# Antibody Fv designs against a bacterial DUF2087 domain-containing protein

Target sequence: MSRDPIEGYFDREGRLMLWPSRKRGDLRQLVLKRLIARFEPEREYSEMEVNAILKAAHTFEDPALLRRELFDGGFLDRLPDGSRYRRIISEDDASPPA

Starting Fv, with each chain numbered sequentially: VH: EVKLHQSGAELVNPGASVKISCKAPGYNLTSRAFEWVKQRPGHGLEWIGEILLKIGRANYNEKFKDKATFTADTSSNTAYMQLSSLTSDDSAVYYCAKGLFEYWGQGTTVTVSS VL: DIELTQSPSSMYASLGERVTITCKASQDIENLLNWFQQKPGKSPKTLIYHATELADGVPSRFSGSGSGQDYSLIISSLEFEDMGIYYCLQYNNYPYTFGGGTKLELK

Co-folded model of the target and the binder:
């Protein structure tokens, strides 16, 4: 039975405890997919709001890292003034194949 | 060493346009942003802007918003920068970068003839 | 715009010496700072990303430290191939900005 490959990176409250190794870009992508789910698709966020969501989502006090990785990975859009963010809509459906 | 591949050097007349390409051959699967940087002798490095390949959104340094236009081809993992209305001030080496500025292209020299 | 002030602008050092180059930001940049090396006629080569993370293939004699507004690049024991110009870059706030560079020359 296939286990969630990033299960060990999260605590029982669902907070990220460890950012995966840079050699594990595959795991980083899965982590970012989990993190972006905390953002609503049709909402703009200030940088403070993004940081607050990310602070609640992880335990190692580096929301700026996660915010930048979400942007660079194409999950979070940074609007032209640089102070506003929006979730990028994924082509993934709500029921991924098993 | 893994590098981004940029198009070759350009010698152009004042007032012309040039289009520089930057191809990332698949070595950073998590990175979608391409960054563009200008370097002139004695002027250091200047960030021109970025394009997020997945959605095609471009963000420009205000200094360059009327000079540079970014486009992209997601299927080939290639970004483009067009420089318009060229003057001698546009003579420079132009770099692309990716992966939070970890990977850099080899540079493209643009020389605007006098 | 965020100013990055590098110090020194140039220096000479001997092989085996410890070298420290600093980058001061005009405001907190939340560790979104990289260090690059550039040799004459070459593209920049990333040494450190996210203030402290060593890039792939970069010798362990390079390290980064700092937080907030104050960052440092350290070369623990200078090698001949370390000659060149070193730059810092912040990518926290638009426009992204570079330091003015530090030229490192061997004695």
């Amino acid at each position: 039975m296939s286990r969630d490959p990033i299960e060990g990176y999260f605590d029982r409250e669902g907070r990220l405890m460890l950012w995966p190794s840079r050699k594990r870009g595959d795991l980083r992508q899965l982590v970012l997919k989990r993190l972006i789910a905390r953002f609503e698709p049709e909402r703009e966020y200030s940088e403070m709001e993004v940081n607050a969501i990310l602070k609640a989502a992880h335990t190692f006090e580096d929301p700026a890292l996660l915010r930048r990785e979400l942007f660079d990975g194409g999950f979070l859009d940074r609007l032209p003034d640089g102070s506003r963010y929006r979730r990028i809509i994924s082509e993934d459906d709500a029921s991924p194949p098993a | 060493e893994v590098k981004l591949h940029q198009s070759g050097a350009e010698l152009v007349n004042p007032g012309a346009s040039v289009k520089i390409s930057c191809k990332a051959p698949g070595y950073n699967l998590t990175s979608r942003a391409f960054e563009w940087v200008k370097q002139r002798p004695g002027h250091g490095l200047e960030w021109i802007g970025e394009i997020l390949l997945k959605i095609g959104r471009a963000n420009y340094n205000e200094k360059f918003k009327d000079k540079a236009t970014f486009t992209a081809d997601t299927s080939s993992n290639t970004a483009y920068m067009q420089l318009s209305s060229l003057t001698s001030d546009d003579s420079a080496v132009y770099y692309c970068a990716k992966g939070l500025f970890e990977y850099w292209g080899q540079g493209t020299t643009v020389t605007v003839s006098s | 715009d965020i100013e990055l002030t590098q110090s020194p602008s140039s220096m000479y050092a001997s092989l085996g010496e410890r070298v420290t180059i600093t980058c001061k930001a005009s405001q907190d940049i939340e560790n979104l700072l990289n260090w690059f090396q550039q040799k004459p006629g070459k593209s920049p080569k990333t040494l450190i990303y996210h203030a402290t993370e060593l890039a792939d293939g970069v010798p362990s004699r390079f390290s980064g430290s700092g937080s907030g507004q104050d960052y440092s690049l350290i070369i623990s024991s200078l090698e001949f191939e370390d000659m060149g110009i070193y730059y810092c870059l912040q990518y926290n706030n638009y426009p992204y900005t570079f330091g003015g560079g530090t030229k490192l020359e061997l004695k």

All structures here are computed, and every statement about binding is a prediction drawn from a modeled interface rather than a measurement.

## 1. Light-chain Y94S

Once Y94S is in the sequence, predicted affinity is lower. Light-chain Tyr94, in CDR-L3, packs against target Arg78, which serine hardly reaches. Light-chain Tyr96 gains a hydrogen bond to that arginine, but this apparently does not make up for the lost ring. The starting Fv remains the reference.

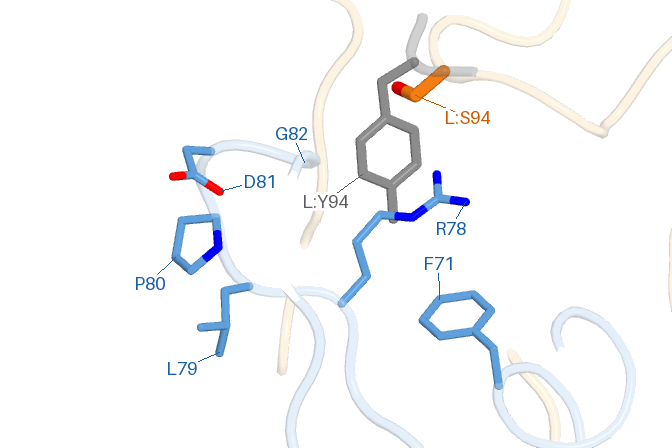
Light-chain Y94S near target Arg78 and Pro80, with the old side chain gray, the new one orange and target residues blue. Here and below, any dashes link polar atoms that lie close in one sampled model; only those that persist from model to model count as bonds in the text.

## 2. Light-chain Y96W

What Y96W produces is weaker predicted binding. Light-chain Tyr96, also in CDR-L3, hydrogen-bonds to target Arg68. Tryptophan lies against the arginine without that bond, suggesting that a larger ring is a poor substitute for the hydroxyl. The edit is dropped.

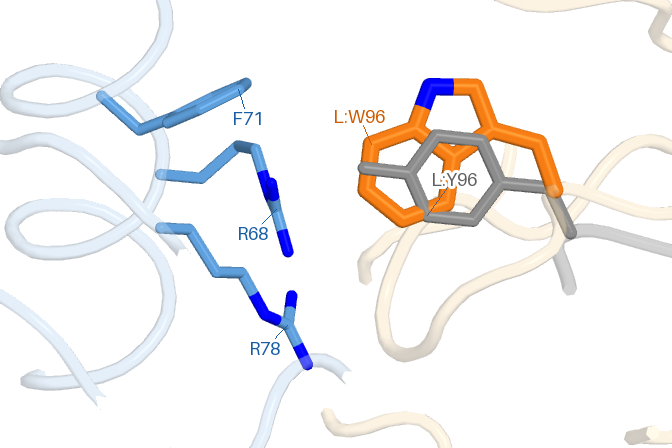
Light-chain Y96W with target Arg68, Phe71 and Arg78.

## 3. Heavy-chain L52Y

With L52Y, the Fv is expected to bind more loosely. Heavy-chain Leu52, in CDR-H2, only grazes target Phe71 and Asp77, while tyrosine rests against Phe71 and Asp72. The added packing does not explain the decline, and leucine stays.

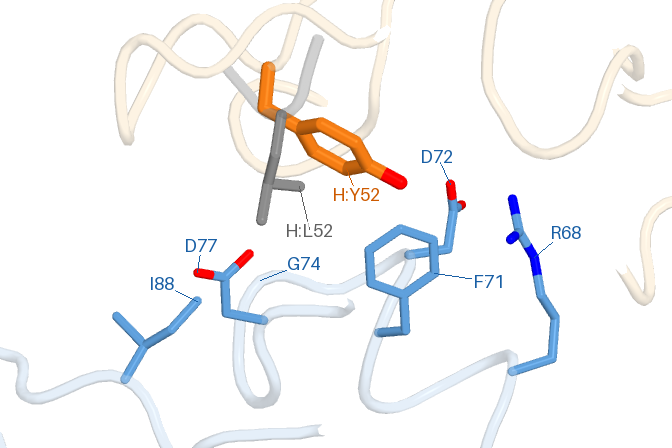
Heavy-chain L52Y with target Phe71, Asp72 and Asp77.

## 4. Light-chain L32S

Under L32S, computed affinity goes down. Light-chain Leu32, in CDR-L1, covers target Ala64 and Arg68. Serine trades this for a hydrogen bond to Arg68, while light-chain Tyr96 loses its own bond to that residue. A new salt bridge from light-chain Glu53 to target Arg28 seems not to repay these losses. The reference is unchanged.

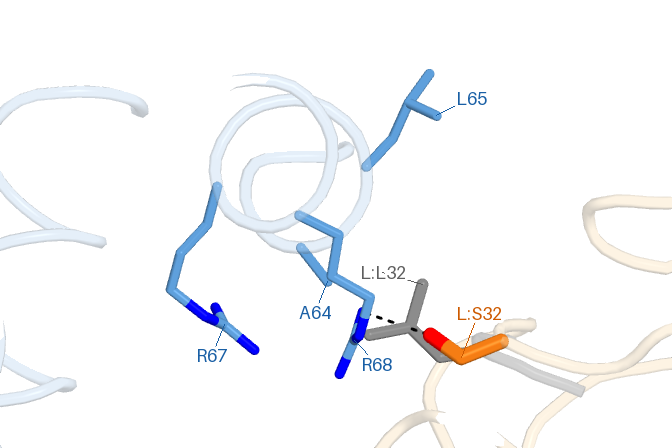
Light-chain L32S with target Ala64 and Arg68.

## 5. Heavy-chain N59V

Once N59V is in place, predicted affinity is about the same. Heavy-chain Asn59, in CDR-H2, only brushes target Phe71, Arg78 and Pro80, and valine makes no lasting contact, so there is probably little to lose in this background. Asparagine is retained.

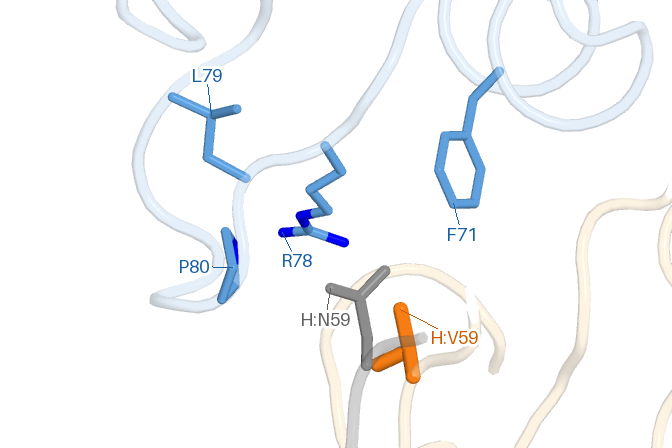
Heavy-chain N59V with target Phe71, Arg78 and Pro80.

## 6. Heavy-chain R32P / light-chain Y94G

What R32P/Y94G produces is tighter predicted binding. Heavy-chain Arg32, in CDR-H1, makes a backbone hydrogen bond with target Asp72 and packs along Asp72, Gly73 and Gly74. Proline keeps only the Gly73 contact. Light-chain Gly94 gives up tyrosine's packing on target Arg78 but forms a backbone-to-backbone hydrogen bond with target Pro80, which serine did not. Glycine's flexibility may let the loop make this approach.

Heavy-chain Asn59 also settles against Pro80 and light-chain Tyr96 bonds to Arg78, although heavy-chain Glu35 now sits near the like charge of Asp72. This design cannot separate the two edits, and both enter the new reference.

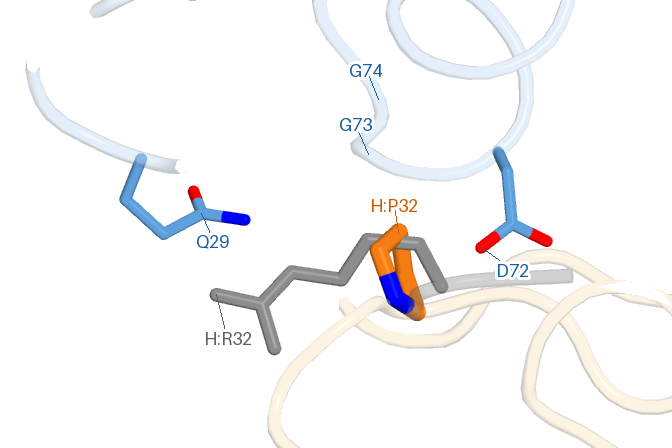
Heavy-chain R32P with target Asp72, Gly73 and Gly74.

## 7. Heavy-chain A33Y

With A33Y, the Fv is expected to bind far more loosely. Heavy-chain Ala33, in CDR-H1, lies just within reach of target Asp72. The tyrosine variant yields no reliable model of the complex, so its contacts are unknown, though the ring may simply be too large for the site. The edit is dropped.

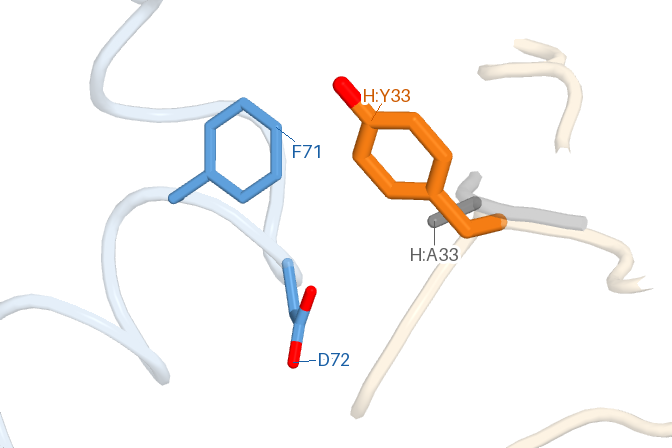
Heavy-chain A33Y with target Phe71 and Asp72.

## 8. Heavy-chain N59F / light-chain A55G

Under N59F/A55G, computed affinity goes down sharply. Heavy-chain Phe59 extends asparagine's contact with target Pro80 to Phe71 and Arg78. Light-chain position 55, in CDR-L2, only skims target Arg22 as either alanine or glycine.

Heavy-chain Glu50 gains a salt bridge to Arg78 and light-chain Tyr96 packs against target Arg68, but two backbone hydrogen bonds disappear: light-chain Asn92 to Arg78 and light-chain Gly94 to Pro80. The phenyl ring may pry CDR-L3 from this target loop, though A55G could also contribute. Neither edit is kept.

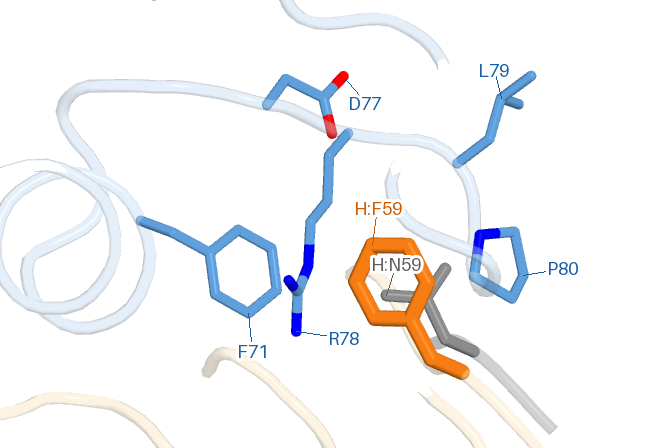
Heavy-chain N59F with target Phe71, Arg78 and Pro80.

## 9. Light-chain N93K

Once N93K is in the sequence, predicted affinity is higher. Light-chain Asn93, in CDR-L3, rests against target Asp81. Lysine keeps that contact, adds Gly82 and reaches target Glu47 to form a salt bridge. Light-chain Tyr91 also gains a backbone hydrogen bond to target Arg68. A long, positive side chain appears to suit this acidic patch, and the design becomes the reference.

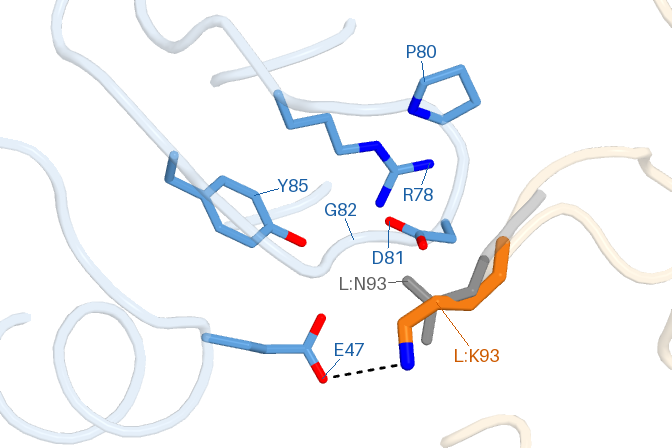
Light-chain N93K with target Glu47, Asp81 and Gly82.

## 10. Heavy-chain T30Y/A33V

What T30Y/A33V produces is tighter predicted binding. In CDR-H1, heavy-chain Thr30 has only slight contact with target Gly25 and Gln29, whereas tyrosine lies across Gly25, Asp26 and Gln29. Heavy-chain Val33 packs against target Asp72, as alanine does in the reference, so the site seems to accept a modest increase in size.

Between them, heavy-chain Ser31 gains a hydrogen bond to the Asp72 backbone and heavy-chain Pro32 reaches target Gly74. The loop as a whole seems to fit more closely, but neither edit can be credited alone. Both join the reference.

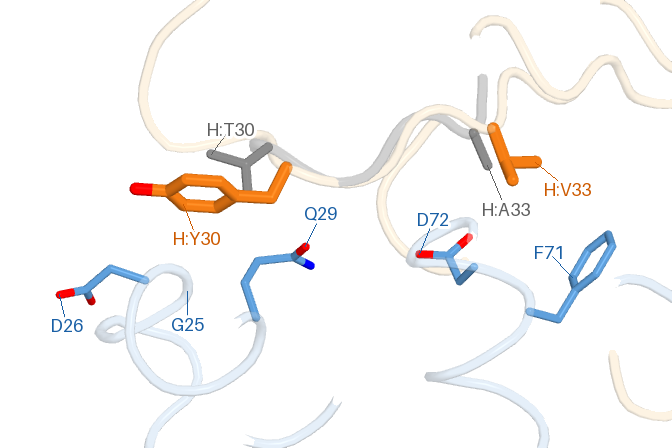
Heavy-chain T30Y/A33V with target Gly25, Asp26, Gln29 and Asp72.

## 11. Light-chain Y96F

With Y96F, the Fv is expected to bind more loosely. Removing the hydroxyl of light-chain Tyr96 costs its hydrogen bond to target Arg78 and leaves a ring against target Arg68. Heavy-chain Glu35 loses its salt bridge to Arg68, heavy-chain Asn59 leaves target Pro80, and light-chain Tyr49 no longer packs on target Arg22.

New light-chain contacts (Tyr49 to target Glu69, Glu53 to Arg22, Asn92 to Arg68) do not appear to compensate. The hydroxyl probably helps organize the surrounding interface, and tyrosine stays.

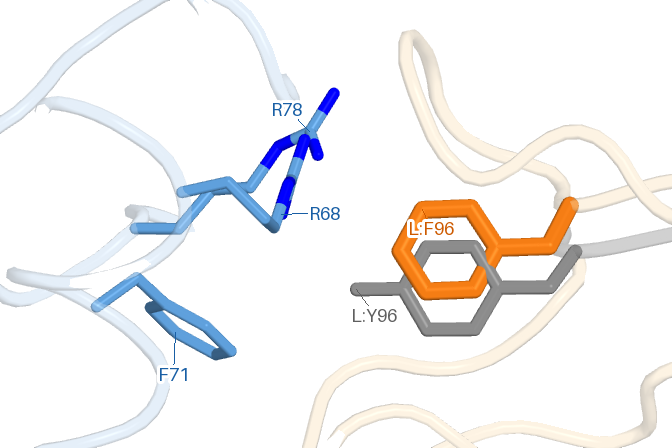
Light-chain Y96F with target Arg68, Phe71 and Arg78.

## 12. Heavy-chain L100D

Under L100D, computed affinity goes up. Heavy-chain Leu100, in CDR-H3, packs against target Arg68, Glu69 and Asp72. Aspartate keeps the Asp72 contact and forms a salt bridge with Arg68. That pairing apparently outweighs both the nearby negative charges of Glu69 and Asp72 and the loss of light-chain Asn92's backbone bond to target Arg78. This design becomes the reference.

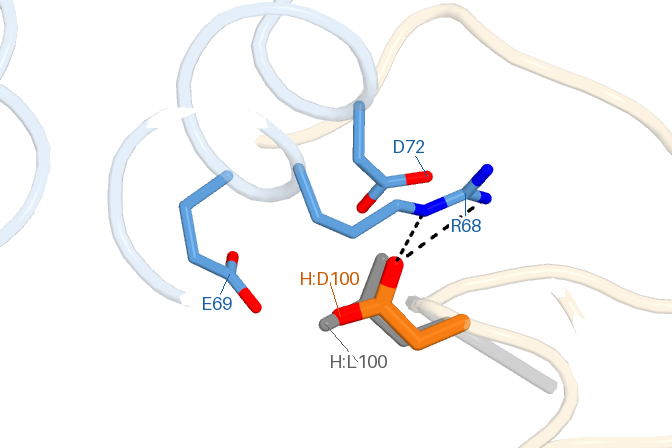
Heavy-chain L100D with target Arg68, Glu69 and Asp72.

## 13. Light-chain G94L/Y96M

Once G94L/Y96M is in place, predicted affinity is lower. Light-chain Leu94 packs against target Arg78 but lacks glycine's backbone bond to target Pro80. Light-chain Met96 scarcely meets target Arg68, where tyrosine bonds to both Arg68 and Arg78. Contacts from heavy-chain Asn59 to Pro80, light-chain Lys93 to target Asp81 and light-chain Tyr49 to target Arg22 are also lost.

Salt bridges form from light-chain Glu53 to target Arg22 and Arg28, and from light-chain Asp56 to target Lys23, but seem worth less than the CDR-L3 hydrogen bonds. Either edit could be responsible, and both are dropped.

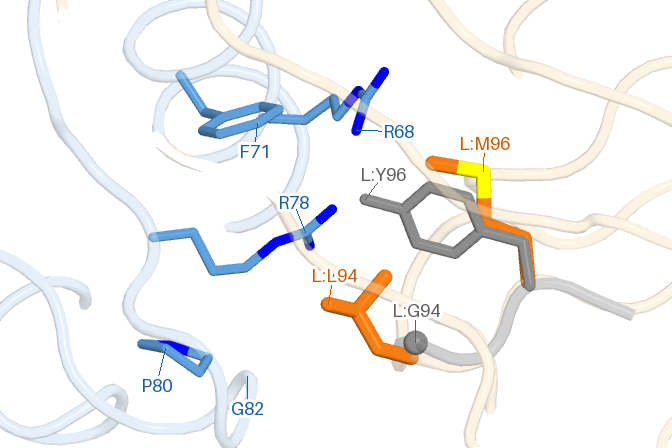
Light-chain G94L/Y96M with target Arg68, Arg78 and Pro80.

## 14. Light-chain Y49E/Y96Q

What Y49E/Y96Q produces is much weaker predicted binding. Light-chain Tyr49, a framework residue, both packs against and hydrogen-bonds to target Arg22, while glutamate offers only a salt bridge. Light-chain Gln96 keeps neither of tyrosine's bonds to target Arg68 and Arg78.

Light-chain Tyr91 and Asn92 gain backbone bonds to those two arginines, but heavy-chain Arg57 loses its bond to the Arg78 backbone and heavy-chain Asp100 stops packing on target Asp72. Removing both tyrosines may unsettle the interface, though their shares of the loss are unknown. The reference stands.

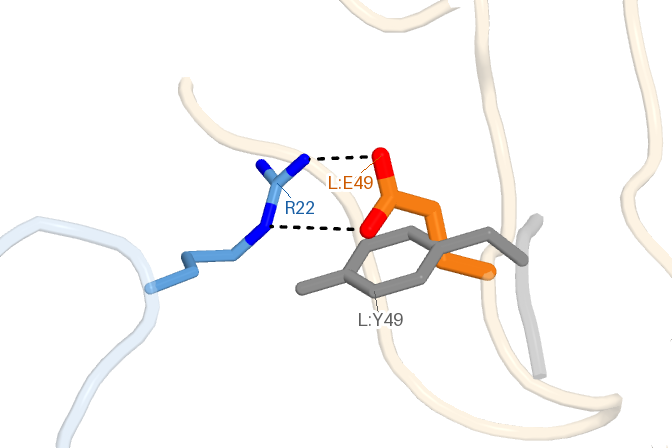
Light-chain Y49E with target Arg22.

## 15. Heavy-chain P32R

With P32R, the Fv is expected to bind about as well as the reference. The restored heavy-chain Arg32 covers target Gly73 and Gly74, as proline does, and regains its backbone bond with target Asp72. In exchange, heavy-chain Ser31 loses its bond to the Asp72 backbone and heavy-chain Asp100 its packing there. The tie hints that Y94G drove the gain in design 6, although the background has since changed. Proline stays.

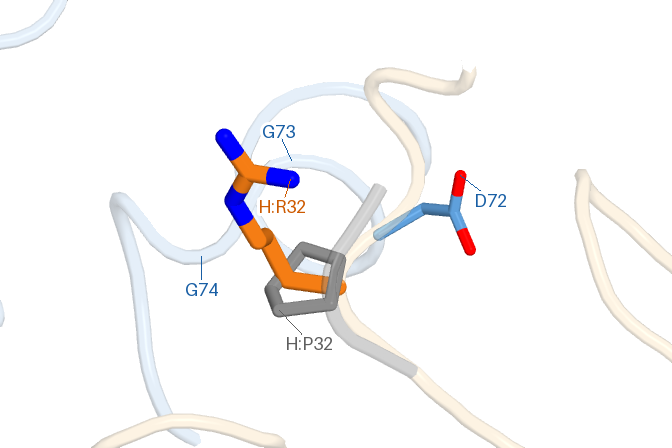
Heavy-chain P32R with target Asp72, Gly73 and Gly74.

## 16. Heavy-chain G99D / light-chain Y91M

Under G99D/Y91M, computed affinity goes down. Heavy-chain Gly99, in CDR-H3, lies just beside target Asp72, so aspartate brings two negative charges together. In CDR-L3, light-chain Met91 packs against target Arg68 as tyrosine does.

Light-chain Glu53 gains a salt bridge to target Arg28, but contacts are lost from heavy-chain Arg57 to target Arg78, light-chain Tyr49 to target Arg22 and light-chain Lys93 to target Asp81. Repulsion is a plausible cause, as is the missing ring. Neither edit is kept.

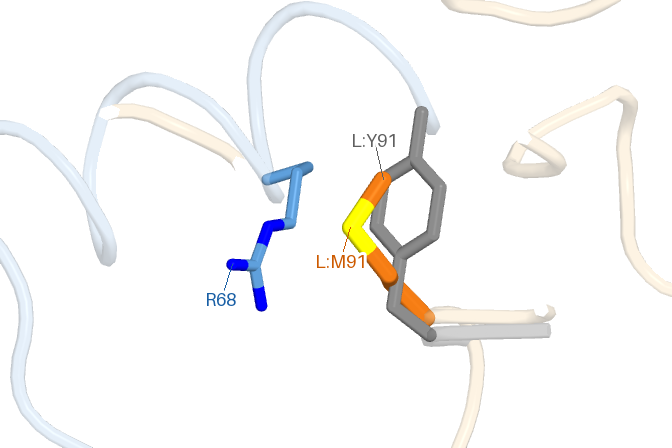
Light-chain Y91M with target Arg68.

## 17. Heavy-chain G99N

Once G99N is in the sequence, predicted affinity is essentially unchanged. Heavy-chain Asn99 replaces glycine's faint contact with target Asp72 by a backbone hydrogen bond to target Arg22, and light-chain Glu53 pairs with target Arg28. These additions bring no clear benefit, but the site evidently has room for a side chain, so size alone is unlikely to explain design 16. Glycine is retained.

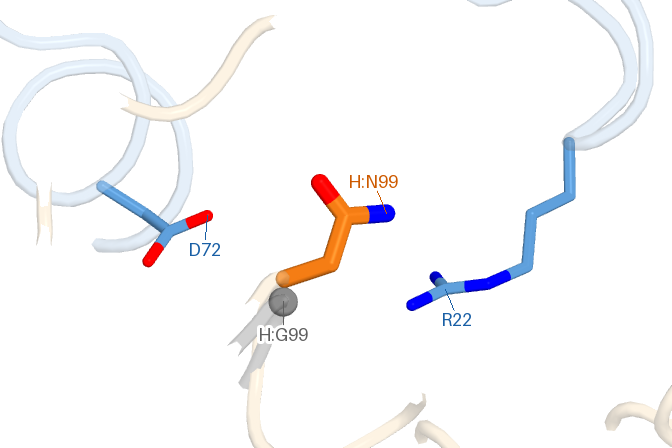
Heavy-chain G99N with target Arg22 and Asp72.

## 18. Light-chain Y96E

What Y96E produces is weaker predicted binding. Light-chain Glu96 forms a salt bridge with target Arg68 in place of tyrosine's hydrogen bonds to Arg68 and Arg78. Light-chain Glu53 pairs with target Arg22 and light-chain Tyr91 gains a backbone bond to Arg68, while heavy-chain Asn59 leaves target Pro80 and light-chain Tyr49 loses its bond to Arg22. A matching charge apparently cannot replace a ring and hydroxyl that serve two arginines. The edit is dropped.

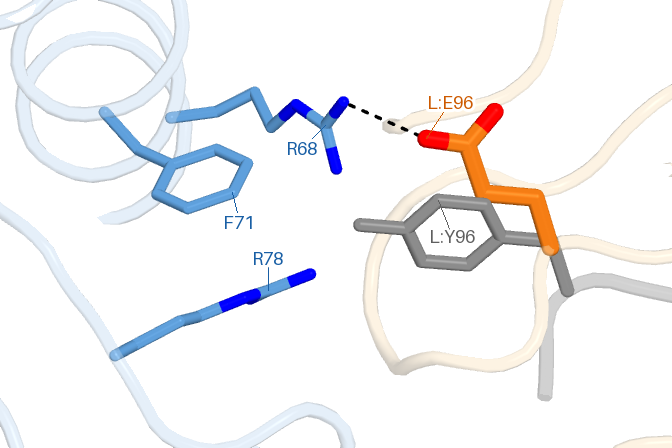
Light-chain Y96E with target Arg68, Phe71 and Arg78.

## The best design

Design 12 is the best overall, carrying heavy-chain T30Y/R32P/A33V/L100D and light-chain N93K/Y94G. Its interface is modeled with confidence, and it is predicted to bind far more tightly than the starting Fv.

Final sequence: VH: EVKLHQSGAELVNPGASVKISCKAPGYNLYSPVFEWVKQRPGHGLEWIGEILLKIGRANYNEKFKDKATFTADTSSNTAYMQLSSLTSDDSAVYYCAKGDFEYWGQGTTVTVSS VL: DIELTQSPSSMYASLGERVTITCKASQDIENLLNWFQQKPGKSPKTLIYHATELADGVPSRFSGSGSGQDYSLIISSLEFEDMGIYYCLQYNKGPYTFGGGTKLELK

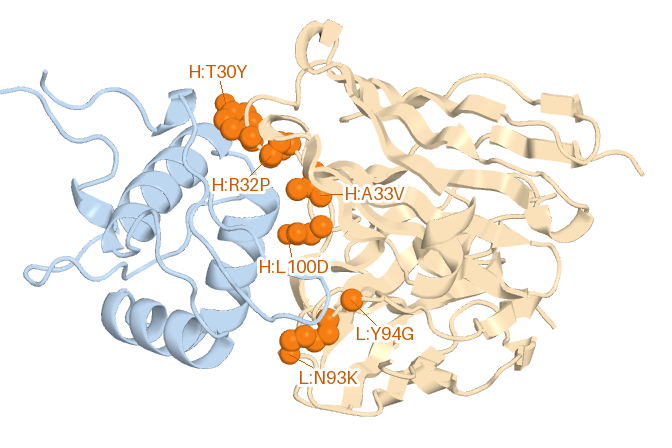
The whole final complex, with the target pale blue, the Fv pale orange and the side chains that differ from the start as orange spheres.

## What this target wants from a binder

The predictions favor a mixed setting for target Arg68: acids at heavy-chain 35 and 100, packing from light-chain Leu32 and Tyr91, and a hydrogen bond from light-chain Tyr96, which also holds target Arg78. No replacement tried at position 96 does as well as tyrosine.

Along the target loop from Arg78 to Gly82, they favor glycine at light-chain 94 for a backbone bond to Pro80, and lysine at light-chain 93 to reach target Glu47. In heavy-chain CDR-H1, they favor Tyr30 over the target helix at Gly25 to Gln29 together with a compact Val33 by Phe71 and Asp72, while position 32 accepts proline or arginine.

The best design also retains salt bridges from heavy-chain Arg57 to target Asp77, heavy-chain Glu102 to target Arg22 and light-chain Glu30 to target Arg67, none of them tested by an edit.

The predictions argue against tyrosine at heavy-chain 33 or 52 and serine at light-chain 32 or 94. On the weaker evidence of paired edits, they also disfavor phenylalanine at heavy-chain 59, aspartate at heavy-chain 99 and removing light-chain Tyr49 or Tyr91. Extra salt bridges from light-chain CDR-L2 bring no predicted gain when the contacts around Arg68 and Arg78 are given up.